User: The target is Beta-Ig-H3/fasciclin from Euryarchaeota, and the binder is a nanobody. Residues are numbered sequentially along each chain.
Target sequence: MKSILATLRESGSFDVFLDLVRTAGMEERLSTEGPYTLFVPDDDAFHEISRPELEAIRRNADRLGDTLNYHIVPGVHSMIDLLGIRTLRSLQGGDLAVEVAPEGVLVNDVAVVEADAWCTNGICHAVSALLLPPVARAVAVHG
Starting binder: DVQLVESGGGLVQPGGSLRLSCAASESISSIDVLAWYRQGPGEQRELVAVIFINLITHYADSVKGRFTISRDNAKNMVYLLMSNLRPEDTAVYYCNRLNKEPWGQGTQVTVSS

This is the structural model for those sequences.
């Protein structure tokens, strides 16, 4: 059993996400912190976002950090756990909505395509698109 | 309401096998998710296995590799094949539409040497 970071590297299917993690300086979080549940878009999932939008996220350090943290939930939530949960609070602070549909489980209407990859510091679920945090929550509101 | 009636429980030795059955009062062919739960002595009811209408399954980690959920839409039946049973599998087992009323009476499984 390997860390979240090592598990994603070994797979070979998460190169785009790993590049974002490296660019954000978040590799240590995924290798030693937790336990976490990570909802991780595979490389195919990035076909759902335009290249200009993805580059805009990558260039803005605050937006990139918020976006990556939005994919991370404290604690271990297996697929079985997710079936009993309607809402999860991300590290970014925004909520993720969990729904049960005929085709499986959706997180913010994004499908979980592979589930229950156990890691030393948590669990990973592959998703079919990049999860985007609410814009209002990316800006701290005073008062 | 769809009524689900569990059967097939009993006393079994550690390492043994048992098949639980769940008979539905109505067609299950359009039911999106069917599940087995269990409740041990003094414990909360916990989800053990699910099967979706497209036949995708998921299992609690404690039973993965030992239990198999299946559905037979033609017979309106849901099954749980339990193998390599352990004392900690002792519980009342329930079939349900993913935590929806009504619950059946369940079927007792006791794993004891």
């Amino acid at each position: 059993m390997k860390s979240i970071l090592a598990t994603l590297r070994e797979s070979g299917s998460f190169d785009v996400f790993l590049d974002l993690v490296r660019t954000a300086g978040m590799e240590e979080r995924l290798s030693t912190e937790g336990p976490y549940t990570l909802f991780v878009p595979d490389d195919d999932a990035f076909h759902e976002i335009s290249r200009p939008e993805l580059e805009a996220i990558r260039r803005n350090a605050d937006r990139l950090g918020d976006t990556l943290n939005y994919h991370i939930v404290p604690g271990v939530h297996s697929m079985i756990d997710l079936l009993g949960i309607r809402t999860l609070r991300s590290l970014q602070g925004g909520d993720l909505a969990v729904e049960v549909a005929p085709e499986g489980v959706l997180v913010n209407d994004v499908a979980v395509v592979e589930a229950d990859a156990w890691c030393t510091n948590g669990i990973c679920h592959a998703v079919s698109a990049l999860l985007l945090p609410p814009v209002a929550r990316a800006v701290a509101v005073h008062g | 309401d769809v009524q689900l009636v569990e059967s097939g429980g009993g006393l079994v030795q550690p390492g043994g096998s048992l098949r639980l059955s769940c008979a539905a009062s109505e067609s299950i062919s359009s039911i999106d998710v069917l599940a087995w739960y269990r409740q041990g002595p003094g414990e909360q009811r916990e989800l053990v296995a699910v099967i979706f209408i497209n036949l995708i399954t998921h299992y609690a980690d404690s039973v993965k590799g030992r239990f198999t959920i299946s559905r037979d839409n033609a017979k309106n039946m849901v099954y749980l094949l339990m193998s390599n049973l352990r004392p900690e599998d002792t519980a009342v087992y329930y079939c349900n539409r993913l935590n929806k009323e009504p619950w059946g009476q369940g079927t007792q499984v006791t794993v004891s040497s």
None of these binders has been made or tested in a laboratory; structures and binding effects alike are computed predictions. Trial 1 is H58→Y, in the binder's CDR2. What is the binding consequence?

Expert: Improvement, by prediction, and a plain one. H58 rests against the target's M79. Y58 keeps that contact and adds A115. A likely reason is that tyrosine's larger aromatic ring covers more of this mostly nonpolar patch. Y58 is carried forward in the current lead.

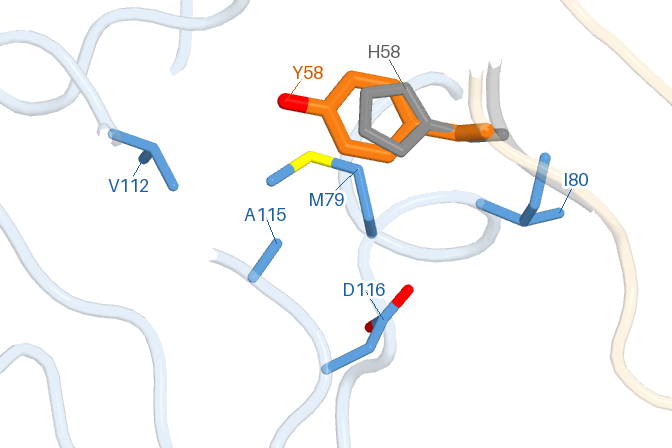
H58→Y near target residues M79 and A115, with the old side chain in gray, the new one in orange and the target's residues in blue. Each close-up shows one of several predicted models, with close polar atoms joined by dashes; the discussion ignores those that don't recur across predictions.

User: Trial 2 is F52→D, also in CDR2. Is the effect on affinity positive, negative or null?

Expert: Negative, with a large predicted loss, so the current lead keeps F52. That phenylalanine sits against V100 and G104 of the target. With D52 the model doesn't settle on a bound arrangement, so no new contacts can be read. The probable problem is charge: aspartate is small and negative, a poor replacement for an aromatic ring beside a valine.

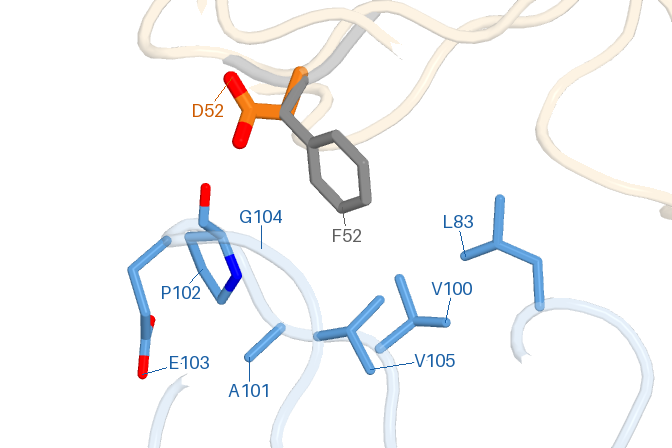
F52→D, laid onto the earlier design's pose, near target residues V100 and G104.

User: Trial 3 joins three edits, I53→R/N54→K in CDR2 and N99→Y in CDR3. Does the set impair binding to the target?

Expert: No, predicted binding improves, and all three edits enter the current lead. I53 touches the target's P102; R53 still does, and its backbone now hydrogen-bonds to P102. N54 uses its side chain to hydrogen-bond to the backbone of E103. K54 gives that up, but its own backbone bonds to P102 and it stays against E103, where its positive charge plausibly suits the glutamate. N99 has no steady contact, while Y99 reaches G84. Nearby, F52 gains P102 and V105, V33 gains V100, and L98 loses V100. The edits came together, so none can be given the credit.

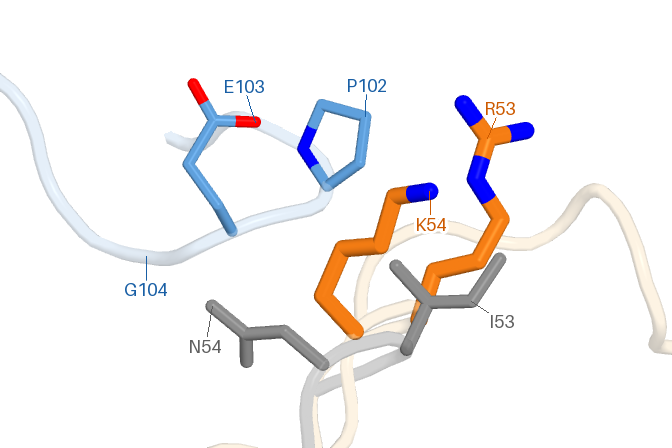
I53→R/N54→K beside target residues P102 and E103.

User: Trial 4 is R53→Y in CDR2. Does it improve complementarity at the interface?

Expert: No, binding is predicted to worsen, and R53 stays. The arginine lies along P102 and holds it with a backbone hydrogen bond. Y53 loses that bond and keeps only a marginal contact, and F52 lets go of P102 as well. The weaker hold on P102 probably explains the drop; an aromatic ring here doesn't make up for it.

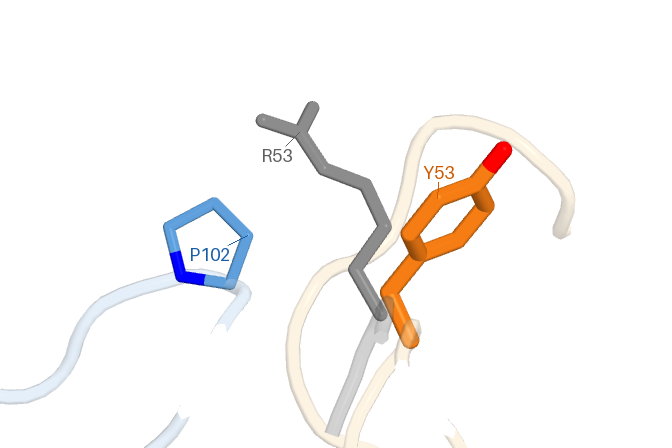
R53→Y beside target residue P102.

User: Trial 5 is R53→Y/I56→L/L98→M, two edits in CDR2 and one in CDR3. Can this variant out-bind the current lead?

Expert: No, it falls far short in the predictions, and the current lead is unchanged. Before the edits, R53 holds P102, I56 grazes E103 and G104, and L98 lies against L83 of the target. Afterwards the model gives no dependable pose, so the new contacts are unknown. R53→Y already costs binding alone, but the shares of I56→L and L98→M can't be separated.

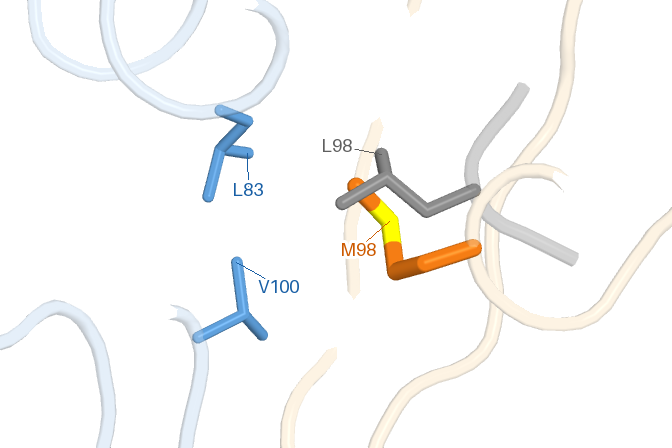
L98→M near target residues L83 and V100.

User: Trial 6 is F52→L in CDR2. What's the binding verdict?

Expert: Unfavorable: much weaker predicted binding, so F52 remains. The phenylalanine touches four target residues, V100, P102, G104 and V105. L52 keeps only P102 and G104. Leucine is hydrophobic too, but it is smaller and has no ring, which probably leaves the two valines poorly covered. New contacts from I56 to E103 and from Y58 to V105 don't compensate.

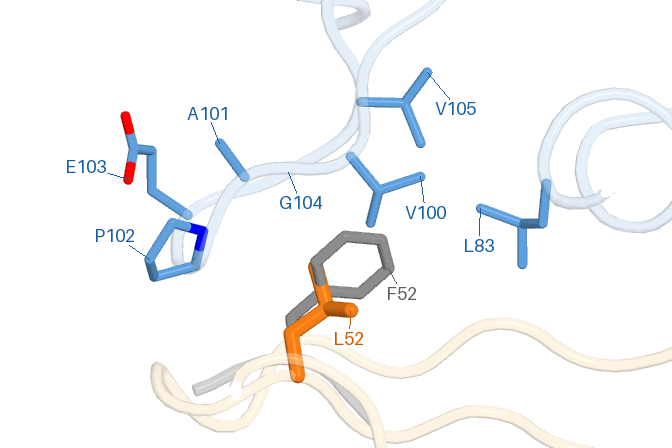
F52→L near target residues V100, P102, G104 and V105.

User: Trial 7 is D32→Y in CDR1, Y58→L in CDR2 and Y99→N in CDR3, all together. Describe the binding consequence.

Expert: Decline, and a large one by prediction; the current lead stands. The original residues touch three separate places on the target: D32 meets P102, Y58 meets M79 and A115, and Y99 meets G84. No reliable bound arrangement emerges for the triple variant. Three contact points change at once, so the loss can't be assigned to any one of them.

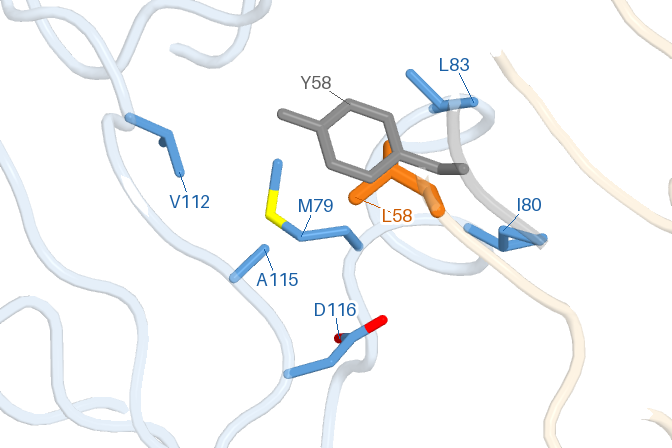
Y58→L near target residues M79 and A115.

User: Trial 8 is Y58→G in CDR2. Is its effect on affinity positive, negative or null?

Expert: Negative, and the predicted loss is large, so Y58 stays. Glycine has no side chain to fill the space beside M79 and A115, and G58 only grazes M79 and I80. The change also reaches neighbors: F52 loses P102 and V105, and K54 loses P102, while L98 gains V100. The likeliest cause is the missing bulk at 58.

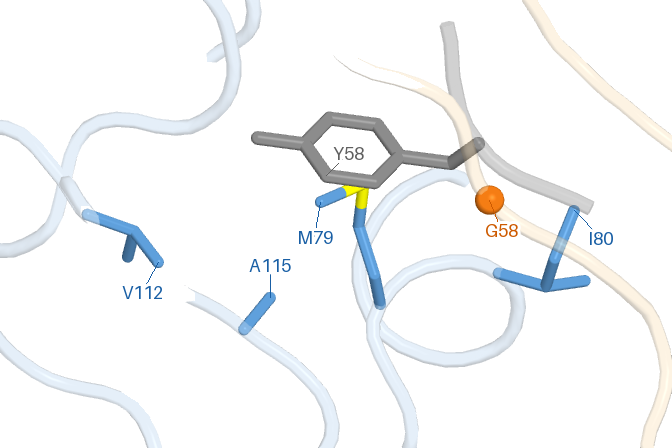
Y58→G near target residues M79, I80 and A115.

User: Trial 9 is D32→R in CDR1 with Y59→N at the end of CDR2. Does this pair impair binding?

Expert: Yes, predicted binding is badly impaired, and neither edit is kept. D32 sits against the target's P102, and Y59 makes only slight contact with I80. The model finds no trustworthy pose for the pair. Reversing the charge at 32 is a possible cause, but Y59 changes too, so this remains unproven.

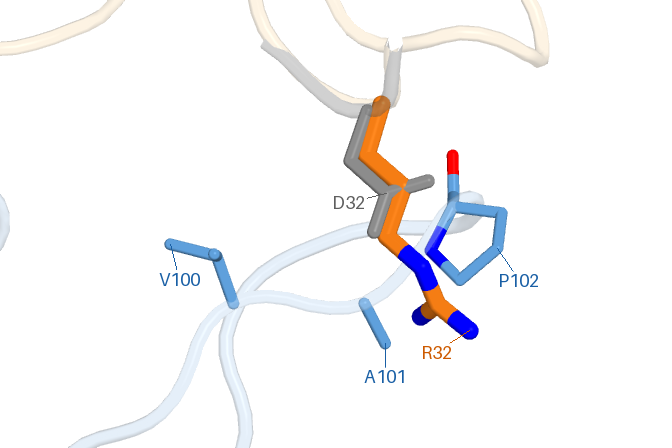
D32→R, laid onto the earlier design's pose, near target residues A101 and P102.

User: Trial 10 is L98→P in CDR3. Does it improve complementarity with the target?

Expert: No, the prediction is for worse binding, though not drastically, and L98 is retained. P98 still touches L83, so the direct contact survives. The differences are nearby: L47 loses L83 and F52 loses V100, while F52 picks up L83 and E103 and I56 picks up E103. Proline's rigidity may shift the loop, but the contacts alone don't settle it.

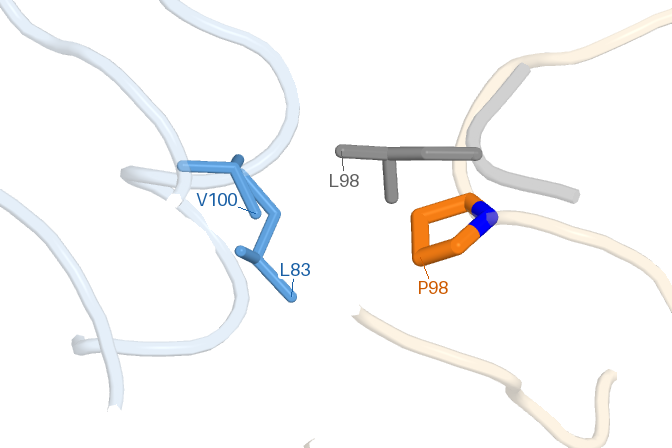
L98→P near target residues L83 and V100.

User: Trial 11 is Y58→F in CDR2. Can it out-bind the current lead?

Expert: No, it falls far behind in the predictions, and Y58 stays. F58 touches the same two target residues, M79 and A115, so the contacts don't explain the loss. The only chemical difference is tyrosine's hydroxyl, so a polar group seems to matter here, although no hydrogen bond from it is seen.

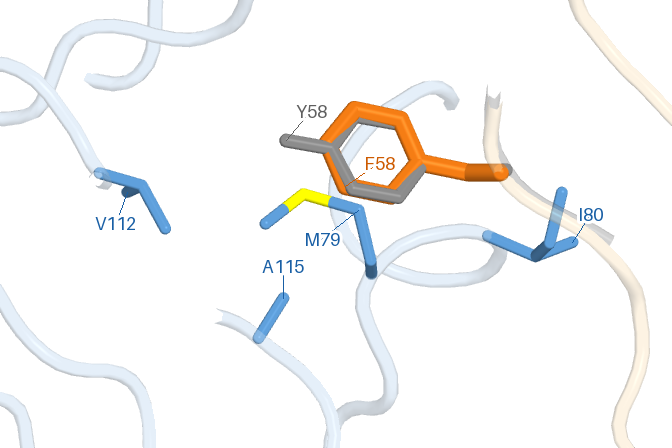
Y58→F near target residues M79 and A115.

User: Trial 12 is Y99→P in CDR3. What's the verdict on binding?

Expert: Unfavorable: far weaker predicted binding, and the current lead keeps Y99. The tyrosine lies against G84, whereas P99 has no steady contact with the target. Others let go too: L47 and L98 both lose L83, and F52 loses P102. Proline is smaller and lacks the aromatic ring, which probably accounts for the lost contact at G84.

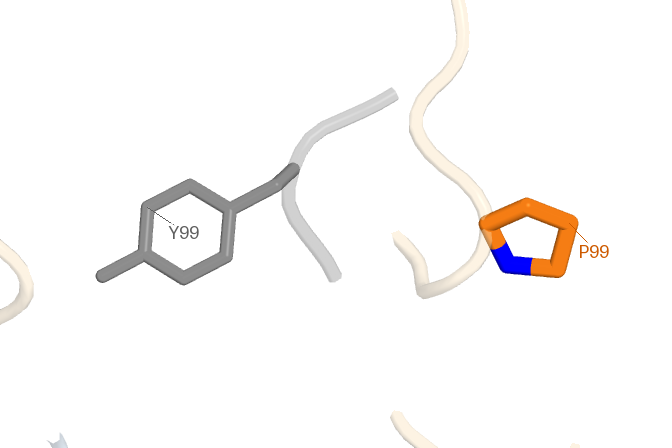
Y99→P in CDR3, with the old binder laid onto the new pose and no target residue close enough to be drawn.

User: Trial 13 is Y58→I in CDR2. A verdict on the consequence?

Expert: Decline, again large by prediction, so Y58 remains. I58 actually touches more of the target's hydrophobic residues, meeting M79, I80 and L83, but it loses A115. L98 gains V100 and F52 loses V105. Isoleucine has neither a ring nor a hydroxyl, and greasy contact alone apparently can't replace them.

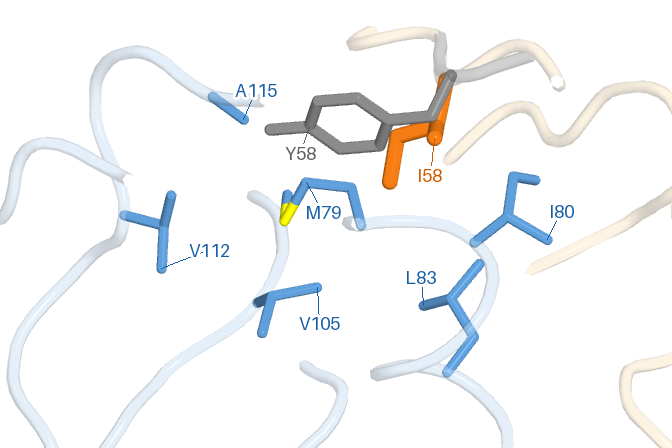
Y58→I near target residues M79, I80, L83 and A115.

User: Trial 14 is Y59→F in CDR2 with K100→E in CDR3. Is the effect on affinity positive, negative or null?

Expert: Positive, as predicted, and both edits join the current lead. The contacts say little about why. Y59 makes light contact with I80; F59 does the same and also brushes D116. Residue 100 has no steady contact with the target as lysine or as glutamate. The gain belongs to the pair, and the source can't be pinned down.

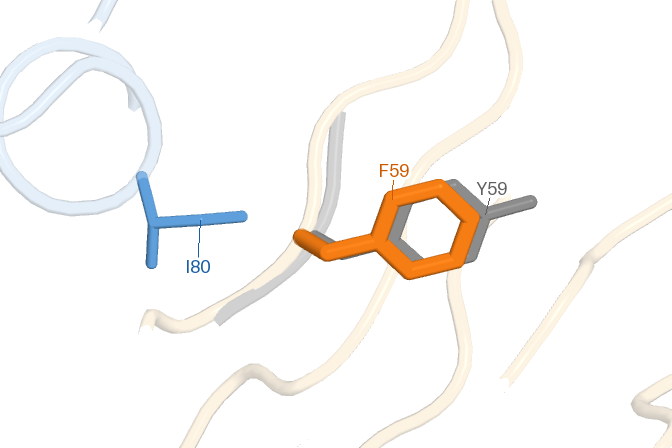
Y59→F near target residue I80.

User: Trial 15 is L55→G in CDR2. Does it impair binding?

Expert: No, predicted binding improves, and G55 is carried forward. Neither L55 nor G55 has a steady contact with the target, so the interface doesn't explain the gain. What can be said is that the hydrophobic leucine side chain was doing no visible work there, and removing it sacrifices no contact.

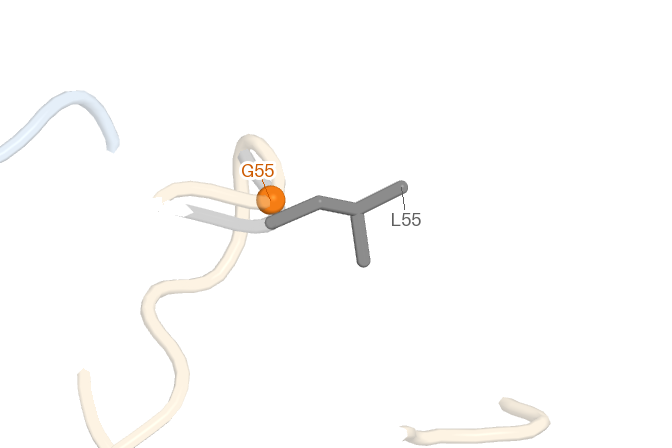
L55→G in CDR2, with no target residue close enough to be drawn.

User: Trial 16 is F59→D in CDR2. Does it improve complementarity?

Expert: No, predicted binding is essentially unchanged, so the current lead keeps F59. D59 still brushes I80 but no longer D116; both are negatively charged, so that is unsurprising. D32 also loses A101, and D61 loses its hydrogen bond to W118, yet the prediction hardly moves. Position 59 seems tolerant.

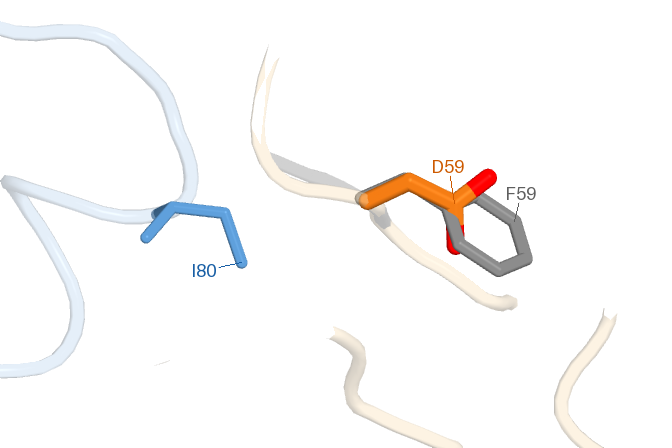
F59→D near target residue I80.

User: Which design finishes as the best, and how does it compare with the start?

Expert: The lead from trial 15, predicted to bind far better than the starting design. It carries H58→Y, I53→R/N54→K/N99→Y, Y59→F/K100→E and L55→G.
Final binder: DVQLVESGGGLVQPGGSLRLSCAASESISSIDVLAWYRQGPGEQRELVAVIFRKGITYFADSVKGRFTISRDNAKNMVYLLMSNLRPEDTAVYYCNRLYEEPWGQGTQVTVSS

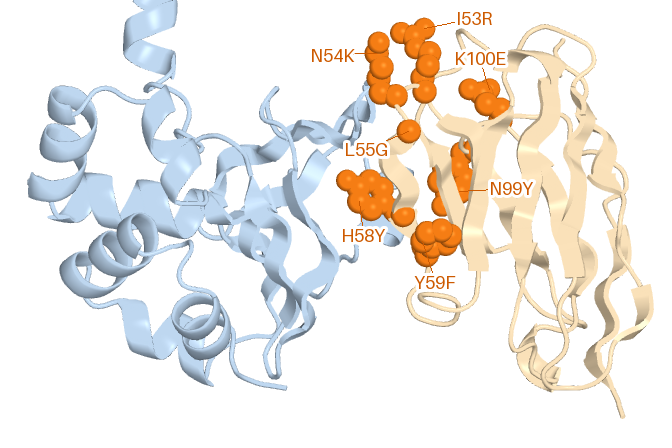
The whole final complex, with the target in pale blue, the binder in pale orange and the side chains that differ from the start as orange spheres.

User: So what does this target want from a binder?

Expert: The predictions favor a mostly hydrophobic, partly aromatic surface, with polar and charged groups in particular places.

Position 52 needs phenylalanine, which covers V100, P102, G104 and V105; leucine and aspartate both cost heavily. Position 58 needs tyrosine beside M79 and A115. Histidine is weaker, and phenylalanine, isoleucine and glycine are far worse, so size, ring and hydroxyl all appear to count.

At P102 and E103, arginine at 53 beats tyrosine. Its advantage over isoleucine, like that of lysine over asparagine at 54, was seen only in combination. In CDR3, keep leucine at 98 against L83 and tyrosine at 99 near L83 and G84, and avoid proline at either.

Some positions stay open. D32 touches A101 and P102, but its replacements were tried only alongside other edits. V33, L47 and V50 add hydrophobic contacts, D61 hydrogen-bonds to W118, and K64 forms a salt bridge with D116; none of these five was varied. Away from the main contacts, glycine is favored over leucine at 55, and 59 accepts phenylalanine or aspartate about equally.

The broader lesson is that counting contacts isn't enough: Y58→F keeps them all and Y58→I adds some, yet both are predicted to bind far worse.